# Side-chain changes in a minibinder against AcuB

The target is the acetoin utilization protein AcuB from unclassified Clostridia.

Target sequence: MKVIYNIICGRNCLGFRGGLENMLVRDIMTKNVITASPNNTVLDALKIVKIHKIRHLPIVDGETLVGIVSDRDLRSVSPSILASMDIDILEKTLVKDIMIKDVITISPNESVEEAARLLYKHKIGCLPVIENDKLVGIVTDGDILYCFVEKYHIDADDVL

Starting binder sequence: MVTEKELLRAFRRFVKEIREFKEASRSDDDDERHRLFERFFRAYDRFNRLARAWERQQRRRRR

Structure prediction before any mutation:
Amino acid sequence: MKVIYNIICGRNCLGFRGGLENMLVRDIMTKNVITASPNNTVLDALKIVKIHKIRHLPIVDGETLVGIVSDRDLRSVSPSILASMDIDILEKTLVKDIMIKDVITISPNESVEEAARLLYKHKIGCLPVIENDKLVGIVTDGDILYCFVEKYHIDADDVL
Amino acid sequence: MVTEKELLRAFRRFVKEIREFKEASRSDDDDERHRLFERFFRAYDRFNRLARAWERQQRRRRR
């Protein structure tokens, strides 16, 4: 009885109660989003994703989201025939030439459950967060996982 | 009619899927990450539905 009650009714990460339907995207999103310009080279973008250890890079013109690229998309520009990257093509190819322009996004006022549902449905790992036509954050599959790791203390070998 | 046994079983499955997705977060295999995210979300959804039903049962029993 007490174990079930603690599981269901205990306070979770970020001070919310219940499931993901009661959490807002604004409460878990990363607000200081790492981005690039459409006029950056693919080489520039590869360096950014490596330095910051991210899988997806929103592309902005000012604060306006204009596209997204993944680490996989960037690496695919220079498929190695000789086990080394072709630096010349990476320096000559612009992000705008390969970026995905039809980006699936979410509002900071949507539930985290809706964010998870979009990630699930579209088989994607991140959602740029848009408010008033401006990029205001990013939420990832890892961010959602982290909420539950904190809520249920799952970093250790806990057994219920 | 959700039993405590059912609810605990769903919770244990959900915790297992969290751990497996956490391990996959270190992988460069995007397809594996997406598959494990899908399993995690399905386990969460099942657990959450059972938890809400169990809570409603407990409220009715208190009346």

All structures and binding effects here are computed predictions, not measurements.

## Tyrosine in place of Phe41

With tyrosine in place of the binder's Phe41, predicted binding appears unaffected. Either ring, projecting from helix 2, rests against target Ala116, Arg117 and Tyr120, so this patch seems to accept the added hydroxyl without rewarding it. The starting sequence remains the working design.

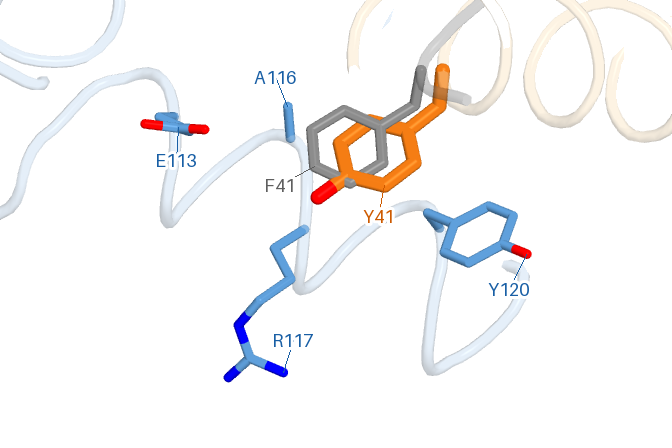
Tyrosine (orange) in place of binder Phe41 (gray), with target Glu113, Ala116, Arg117 and Tyr120 in blue. Only one of the repeated predictions is pictured each time, with dashes for its possible hydrogen bonds; the discussion ignores those that don't recur across predictions.

## Glutamine in place of His34

Glutamine in place of His34 on the binder moves predicted binding up relative to the working design. The histidine, on helix 2, touches target Lys123 and Ile124 and hydrogen-bonds to the Lys123 backbone. Glutamine simply lies against Lys123.

Contacts also shift on helix 1, where binder Phe11 gains target Ile154 and binder Ile18 loses target Leu145. The flexible amide may let the binder settle differently, but the local contacts do not explain the gain. Gln34 is carried forward.

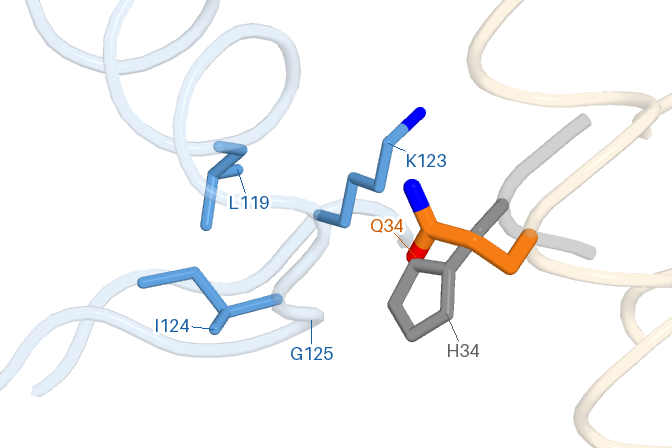
Glutamine in place of binder His34, with target Leu119, Lys123, Ile124 and Gly125.

## Aspartate in place of Lys22, threonine of Arg33, tyrosine of Phe37 and methionine of Glu55

Modeled together, these binder changes appear to impair binding severely. The variant cannot be placed reliably on the target, so only the old contacts offer clues.

Binder Lys22 forms a salt bridge with target Asp155, and binder Arg33 with target Asp141. Aspartate reverses the first charge and threonine removes the second. Binder Phe37 lies against target Leu119, Tyr120 and Asp141, where a hydroxyl could be awkward, while binder Glu55 only grazes the target. No single change can be blamed, and none is kept.

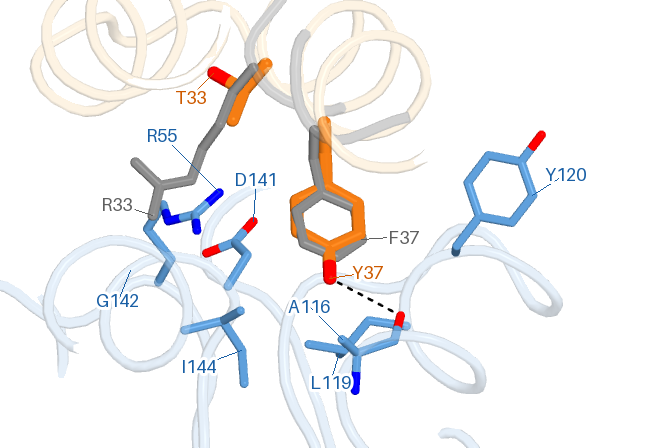
Tyrosine in place of binder Phe37 and threonine in place of Arg33, with target residues including Arg55, Leu119, Tyr120 and Asp141.

## Glutamate in place of Arg42

This variant has glutamate in place of binder Arg42, and the predicted verdict is neutral for binding. Both side chains reach from helix 2 to target Tyr120, and glutamate adds a hydrogen bond to it. Such a bond competes with water, which may be why it brings no evident gain. The working design is unchanged.

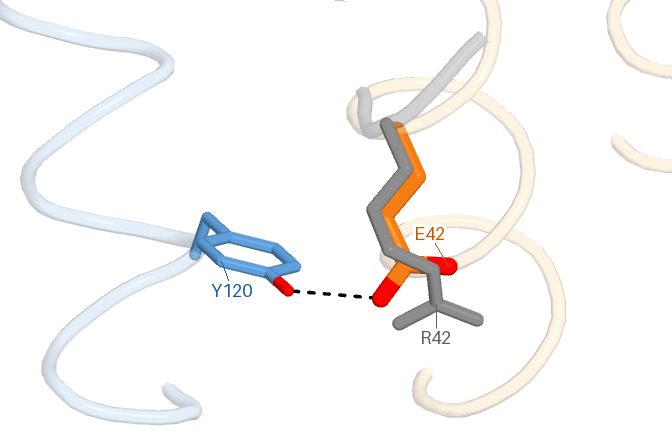
Glutamate in place of binder Arg42, with target Tyr120.

## Tryptophan in place of Ser27

With tryptophan in place of binder Ser27, predicted binding appears diminished. This residue, in the loop between the helices, hydrogen-bonds to target Arg55 through its own backbone both before and after the change. The indole finds no partner. A bulky, greasy group may suit the loop less well than serine, although the contacts do not establish a cause. Ser27 stays.

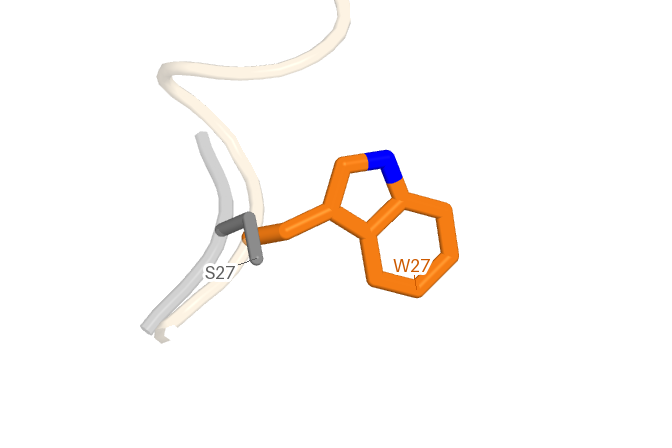
Tryptophan in place of binder Ser27, with no target residue near enough to be drawn.

## Valine in place of Leu8, leucine of Phe21, leucine of Arg33 and tyrosine of Phe40

These changes on the binder send predicted binding far below that of the working design, and no trustworthy bound arrangement emerges. Beforehand, binder Leu8 touches target Ile4, binder Phe21 covers target Asp141 and Leu145, and binder Phe40 meets target Ile144 and Phe148.

The variant shrinks the first two side chains and adds a polar hydroxyl to the third. Leucine at position 33 also cannot form a salt bridge with target Asp141. Any of these could contribute, and all are discarded.

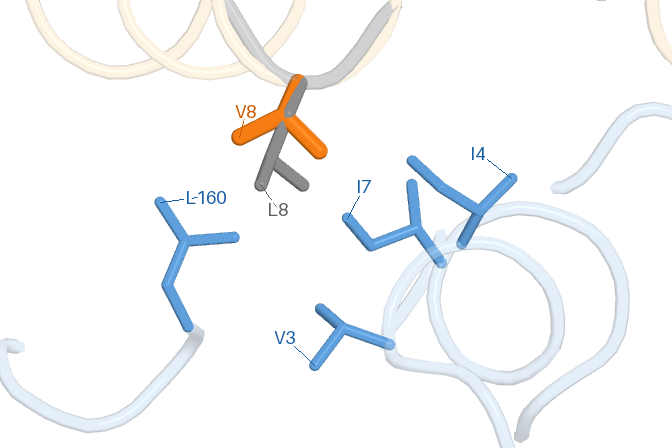
Valine in place of binder Leu8, with the variant laid onto the earlier design's pose beside target Val3, Ile4, Ile7 and Leu160.

## Alanine in place of Leu8, lysine of Arg33, leucine of Phe37 and tyrosine of Phe41

The combination modeled here appears to impair binding greatly, and the binder's position is again uncertain. Alanine has less reach toward target Ile4, and leucine lacks the flat ring that binder Phe37 lays against target Leu119 and Tyr120. Lysine keeps the charge facing target Asp141 but not arginine's hydrogen-bonding geometry.

Since Tyr41 alone looks neutral in the starting binder, suspicion falls on the other changes, without singling one out. The working design stands.

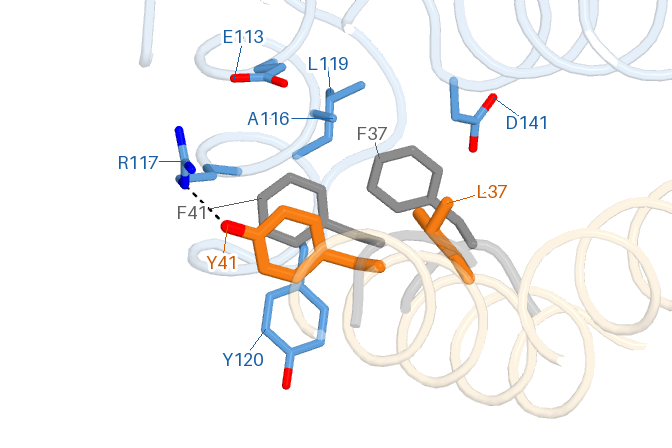
Tyrosine in place of binder Phe41 and leucine in place of Phe37, with target residues including Ala116, Leu119, Tyr120 and Asp141.

## Tryptophan in place of Glu4, histidine of Arg19, tyrosine of Gln34 and valine of Arg42

For this set of binder changes, the predicted verdict is strongly destabilizing for binding. Binder Trp4 keeps target Ile4 and adds Ile8, and binder Tyr34 keeps target Lys123 and adds Tyr120. However, binder His19 loses arginine's salt bridge to target Asp157, and binder Val42 no longer reaches Tyr120.

Binder Phe11 also trades target Ile7 and Ile154 for Ile4. The new aromatic contacts apparently fail to offset the losses, though the individual effects cannot be separated. Nothing is carried forward.

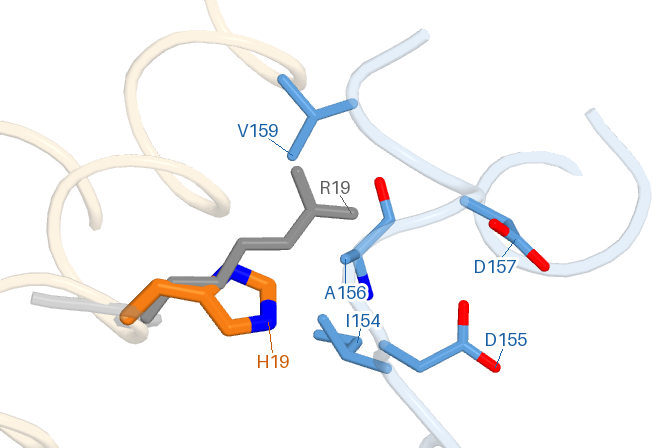
Histidine in place of binder Arg19, with target Ile154, Asp155, Ala156, Asp157 and Val159.

## Valine in place of Phe21

With valine in place of binder Phe21, computed binding appears unaffected. The ring on helix 1 covers target Asp141 and Leu145, whereas valine meets target Leu145, Tyr146 and Val149. A smaller hydrophobic group seems able to compensate by finding neighboring surface. The working design keeps Phe21.

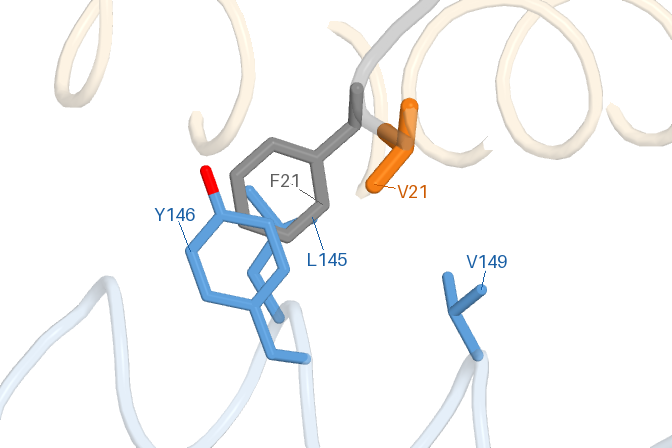
Valine in place of binder Phe21, with the old binder laid onto the new pose beside target Leu145, Tyr146 and Val149.

## Lysine in place of Arg52

Lysine in place of Arg52 on the binder leaves predicted binding flat. Both form a salt bridge from helix 2 to target Glu21, suggesting that either long, positive side chain serves here. Arg52 is retained.

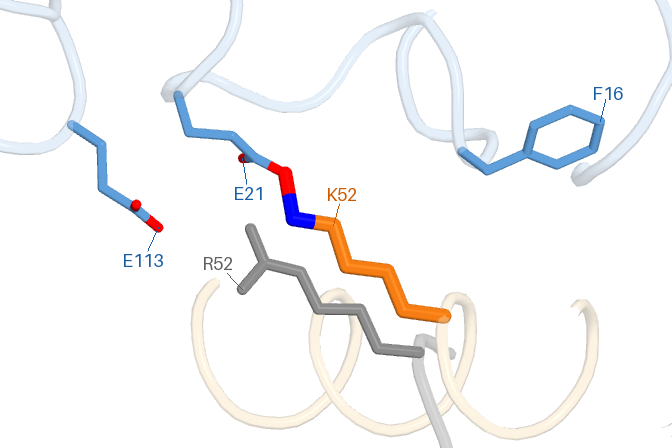
Lysine in place of binder Arg52, with target Phe16, Glu21 and Glu113.

## Leucine in place of Phe40, isoleucine of Phe41, glutamate of Arg42 and serine of Trp54

Modeled as a group, these changes to the binder's helix 2 appear to enhance binding. Leu40 keeps target Phe148 but gives up target Ile144, which binder Phe37 now reaches. Ile41 leaves target Ala116 and Arg117 and spans target Tyr120 and Phe148. Glu42 hydrogen-bonds to that tyrosine, while Ser54 loses tryptophan's contacts with target Ile4 and Ile8.

Less bulk may let the helix seat more comfortably. Glu42 alone looks neutral, so the gain probably involves the other changes or their combination. All four enter the working design.

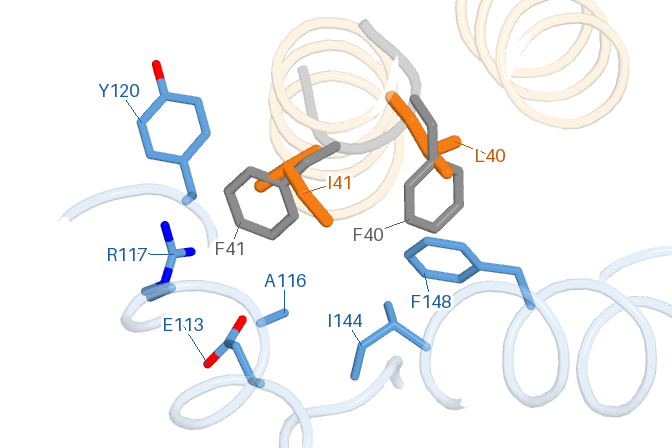
Isoleucine in place of binder Phe41 and leucine in place of Phe40, with target residues including Ala116, Tyr120, Ile144 and Phe148.

## Tryptophan in place of Phe21

Here the change is tryptophan in place of binder Phe21, predicted to be destabilizing for binding. The indole keeps target Asp141 and Leu145 and adds Gly142, so lost contacts do not explain the result. Given the earlier tolerance of valine, the site may accept a smaller group more readily than a larger one. Phe21 stays.

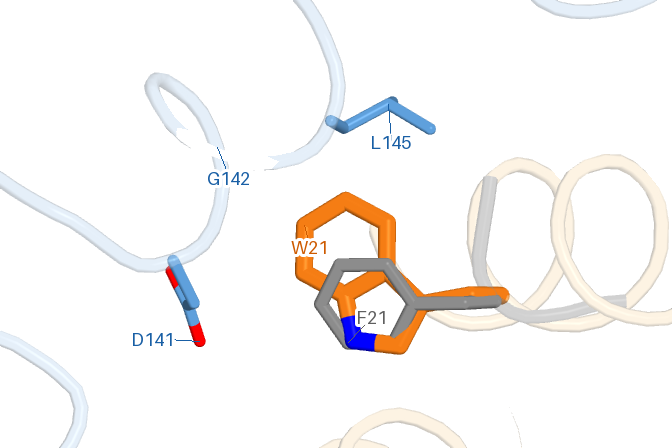
Tryptophan in place of binder Phe21, with target Asp141, Gly142 and Leu145.

## Tyrosine in place of Phe11, arginine of Gln34, tyrosine of Ile41 and arginine of Asp45

In the presence of these binder changes, predicted binding appears unaffected. Arg34 adds a salt bridge to target Asp141 and a hydrogen bond to the backbone of target Ile124. Tyr41 hydrogen-bonds to target Glu113 but loses target Phe148. Tyr11 keeps target Ile7 while exchanging target Ile4 and Tyr152 for Leu160. Neither residue at binder position 45 makes a lasting contact.

Gains and losses may cancel, or the new polar bonds may only repay the cost of shedding water. None of the changes is adopted.

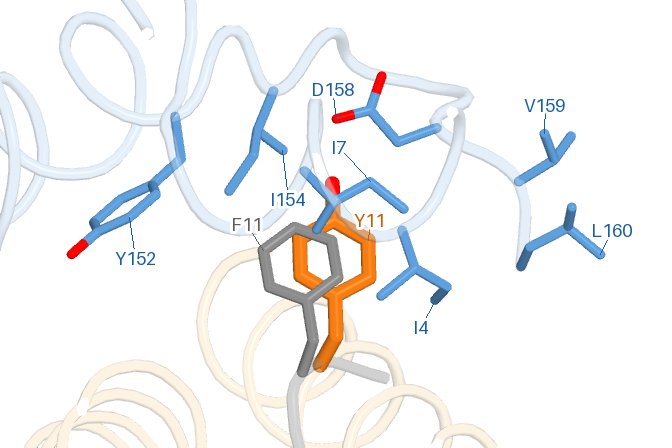
Tyrosine in place of binder Phe11, with target residues including Ile4, Ile7, Tyr152 and Leu160.

## Histidine in place of Phe11

Histidine in place of Phe11 on the binder keeps predicted binding level with the working design. The smaller, more polar ring on helix 1 retains target Ile7 but loses Ile4 and Tyr152, which suggests that those lost contacts contribute little. Phe11 remains.

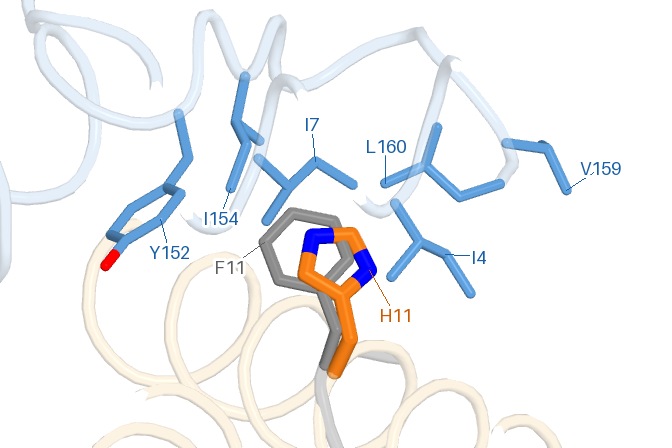
Histidine in place of binder Phe11, with target residues including Ile4, Ile7 and Tyr152.

## Arginine in place of Ala51

What is modeled here is arginine in place of binder Ala51, and it appears to leave binding unaffected. Alanine, on helix 2, just brushes target Ile8, whereas arginine reaches target Gly18 and forms a salt bridge with target Glu21. The cost of immobilizing a long side chain may offset that attraction. The change is not kept.

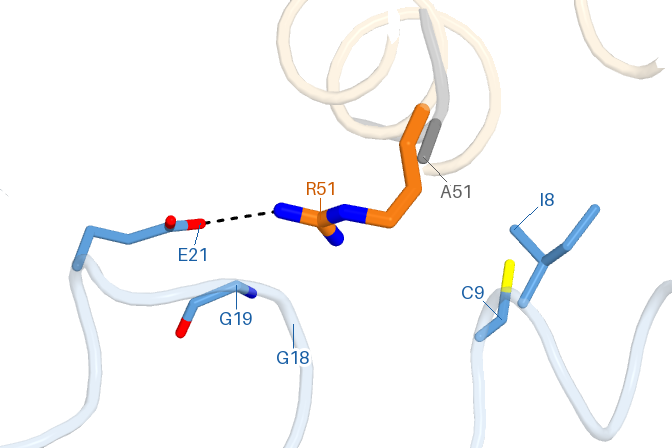
Arginine in place of binder Ala51, with target residues including Ile8, Gly18 and Glu21.

## Alanine in place of Val15, valine of Leu40, tyrosine of Phe47 and glutamate of Arg52

The predicted verdict on these binder changes is destabilizing for binding. Ala15 still touches target Ile154, and Val40 target Phe148, but each offers less hydrophobic surface. Tyr47 keeps target Tyr152 and loses target Ile8. Glu52 brings a negative charge near target Glu21, which arginine only skims in the working design. Repulsion and thinner packing are both plausible causes, and the variant is set aside.

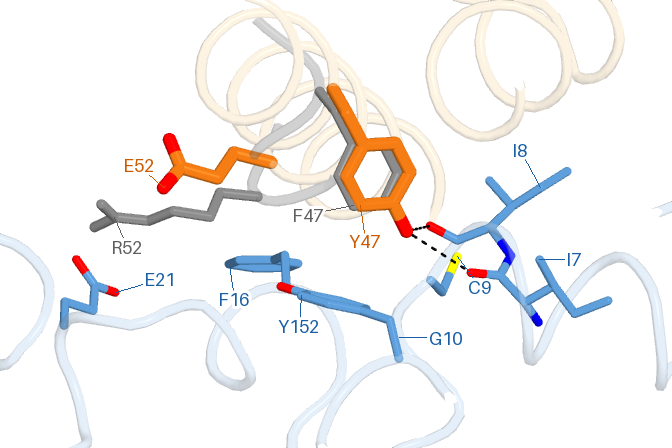
Tyrosine in place of binder Phe47 and glutamate in place of Arg52, with target residues including Ile8, Glu21 and Tyr152.

## Tyrosine in place of Ile41

With tyrosine in place of binder Ile41, predicted binding appears unchanged. Isoleucine spans target Tyr120 and Phe148, while tyrosine lies against target Ala116, Arg117 and Tyr120 and hydrogen-bonds to target Glu113. These seem to be comparable ways of filling the site. The working design keeps Ile41.

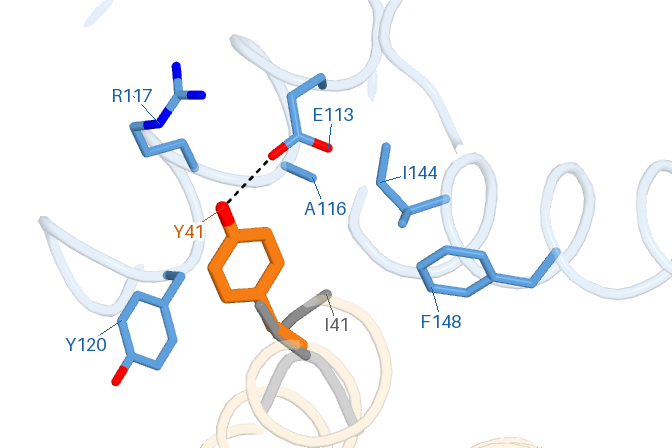
Tyrosine in place of binder Ile41, with target residues including Glu113, Ala116, Arg117, Tyr120 and Phe148.

## The resulting design and what the predictions favor

The best design overall has glutamine in place of His34, leucine of Phe40, isoleucine of Phe41, glutamate of Arg42 and serine of Trp54. It is predicted to bind better than the starting binder, and its interface is modeled with confidence.

Final binder sequence: MVTEKELLRAFRRFVKEIREFKEASRSDDDDERQRLFERLIEAYDRFNRLARASERQQRRRRR

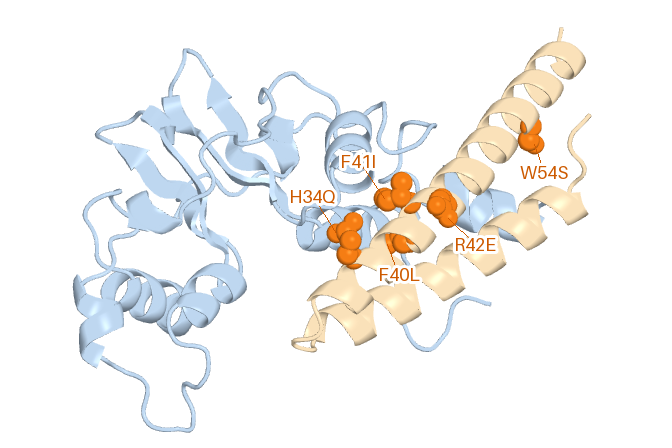
The final complex, with the target pale blue, the binder pale orange and the side chains that differ from the start as orange spheres.

The predictions favor a hydrophobic face spread across both helices. Binder Phe14, Ile18, Leu40, Ile41 and Tyr44 gather around target Phe148, and binder Phe37 meets target Leu119 and Ile144. Binder Leu7, Leu8, Phe11 and Phe47 cover the target's Ile4, Ile7 and Ile8. Medium-sized aliphatic side chains at binder positions 40 and 41 are favored as part of a set with Glu42 and Ser54, although position 41 also accepts tyrosine. Position 11 tolerates histidine, and position 21 valine.

Around this face, the favored design pairs charges: binder Asp30 with target Arg55, Asp31 with target Arg72, Arg33 with target Asp141, and Glu38 with target Lys123. Glutamine in place of binder His34 is the only change predicted to help on its own.

The predictions disfavor tryptophan at binder positions 21 and 27. More tentatively, since the evidence comes from combined changes, they favor keeping binder Leu8, Arg19, Arg33 and Phe37 and avoiding acidic residues at positions 22 and 52, which face target carboxylates. An extra hydrogen bond or salt bridge is not by itself enough to improve predicted binding.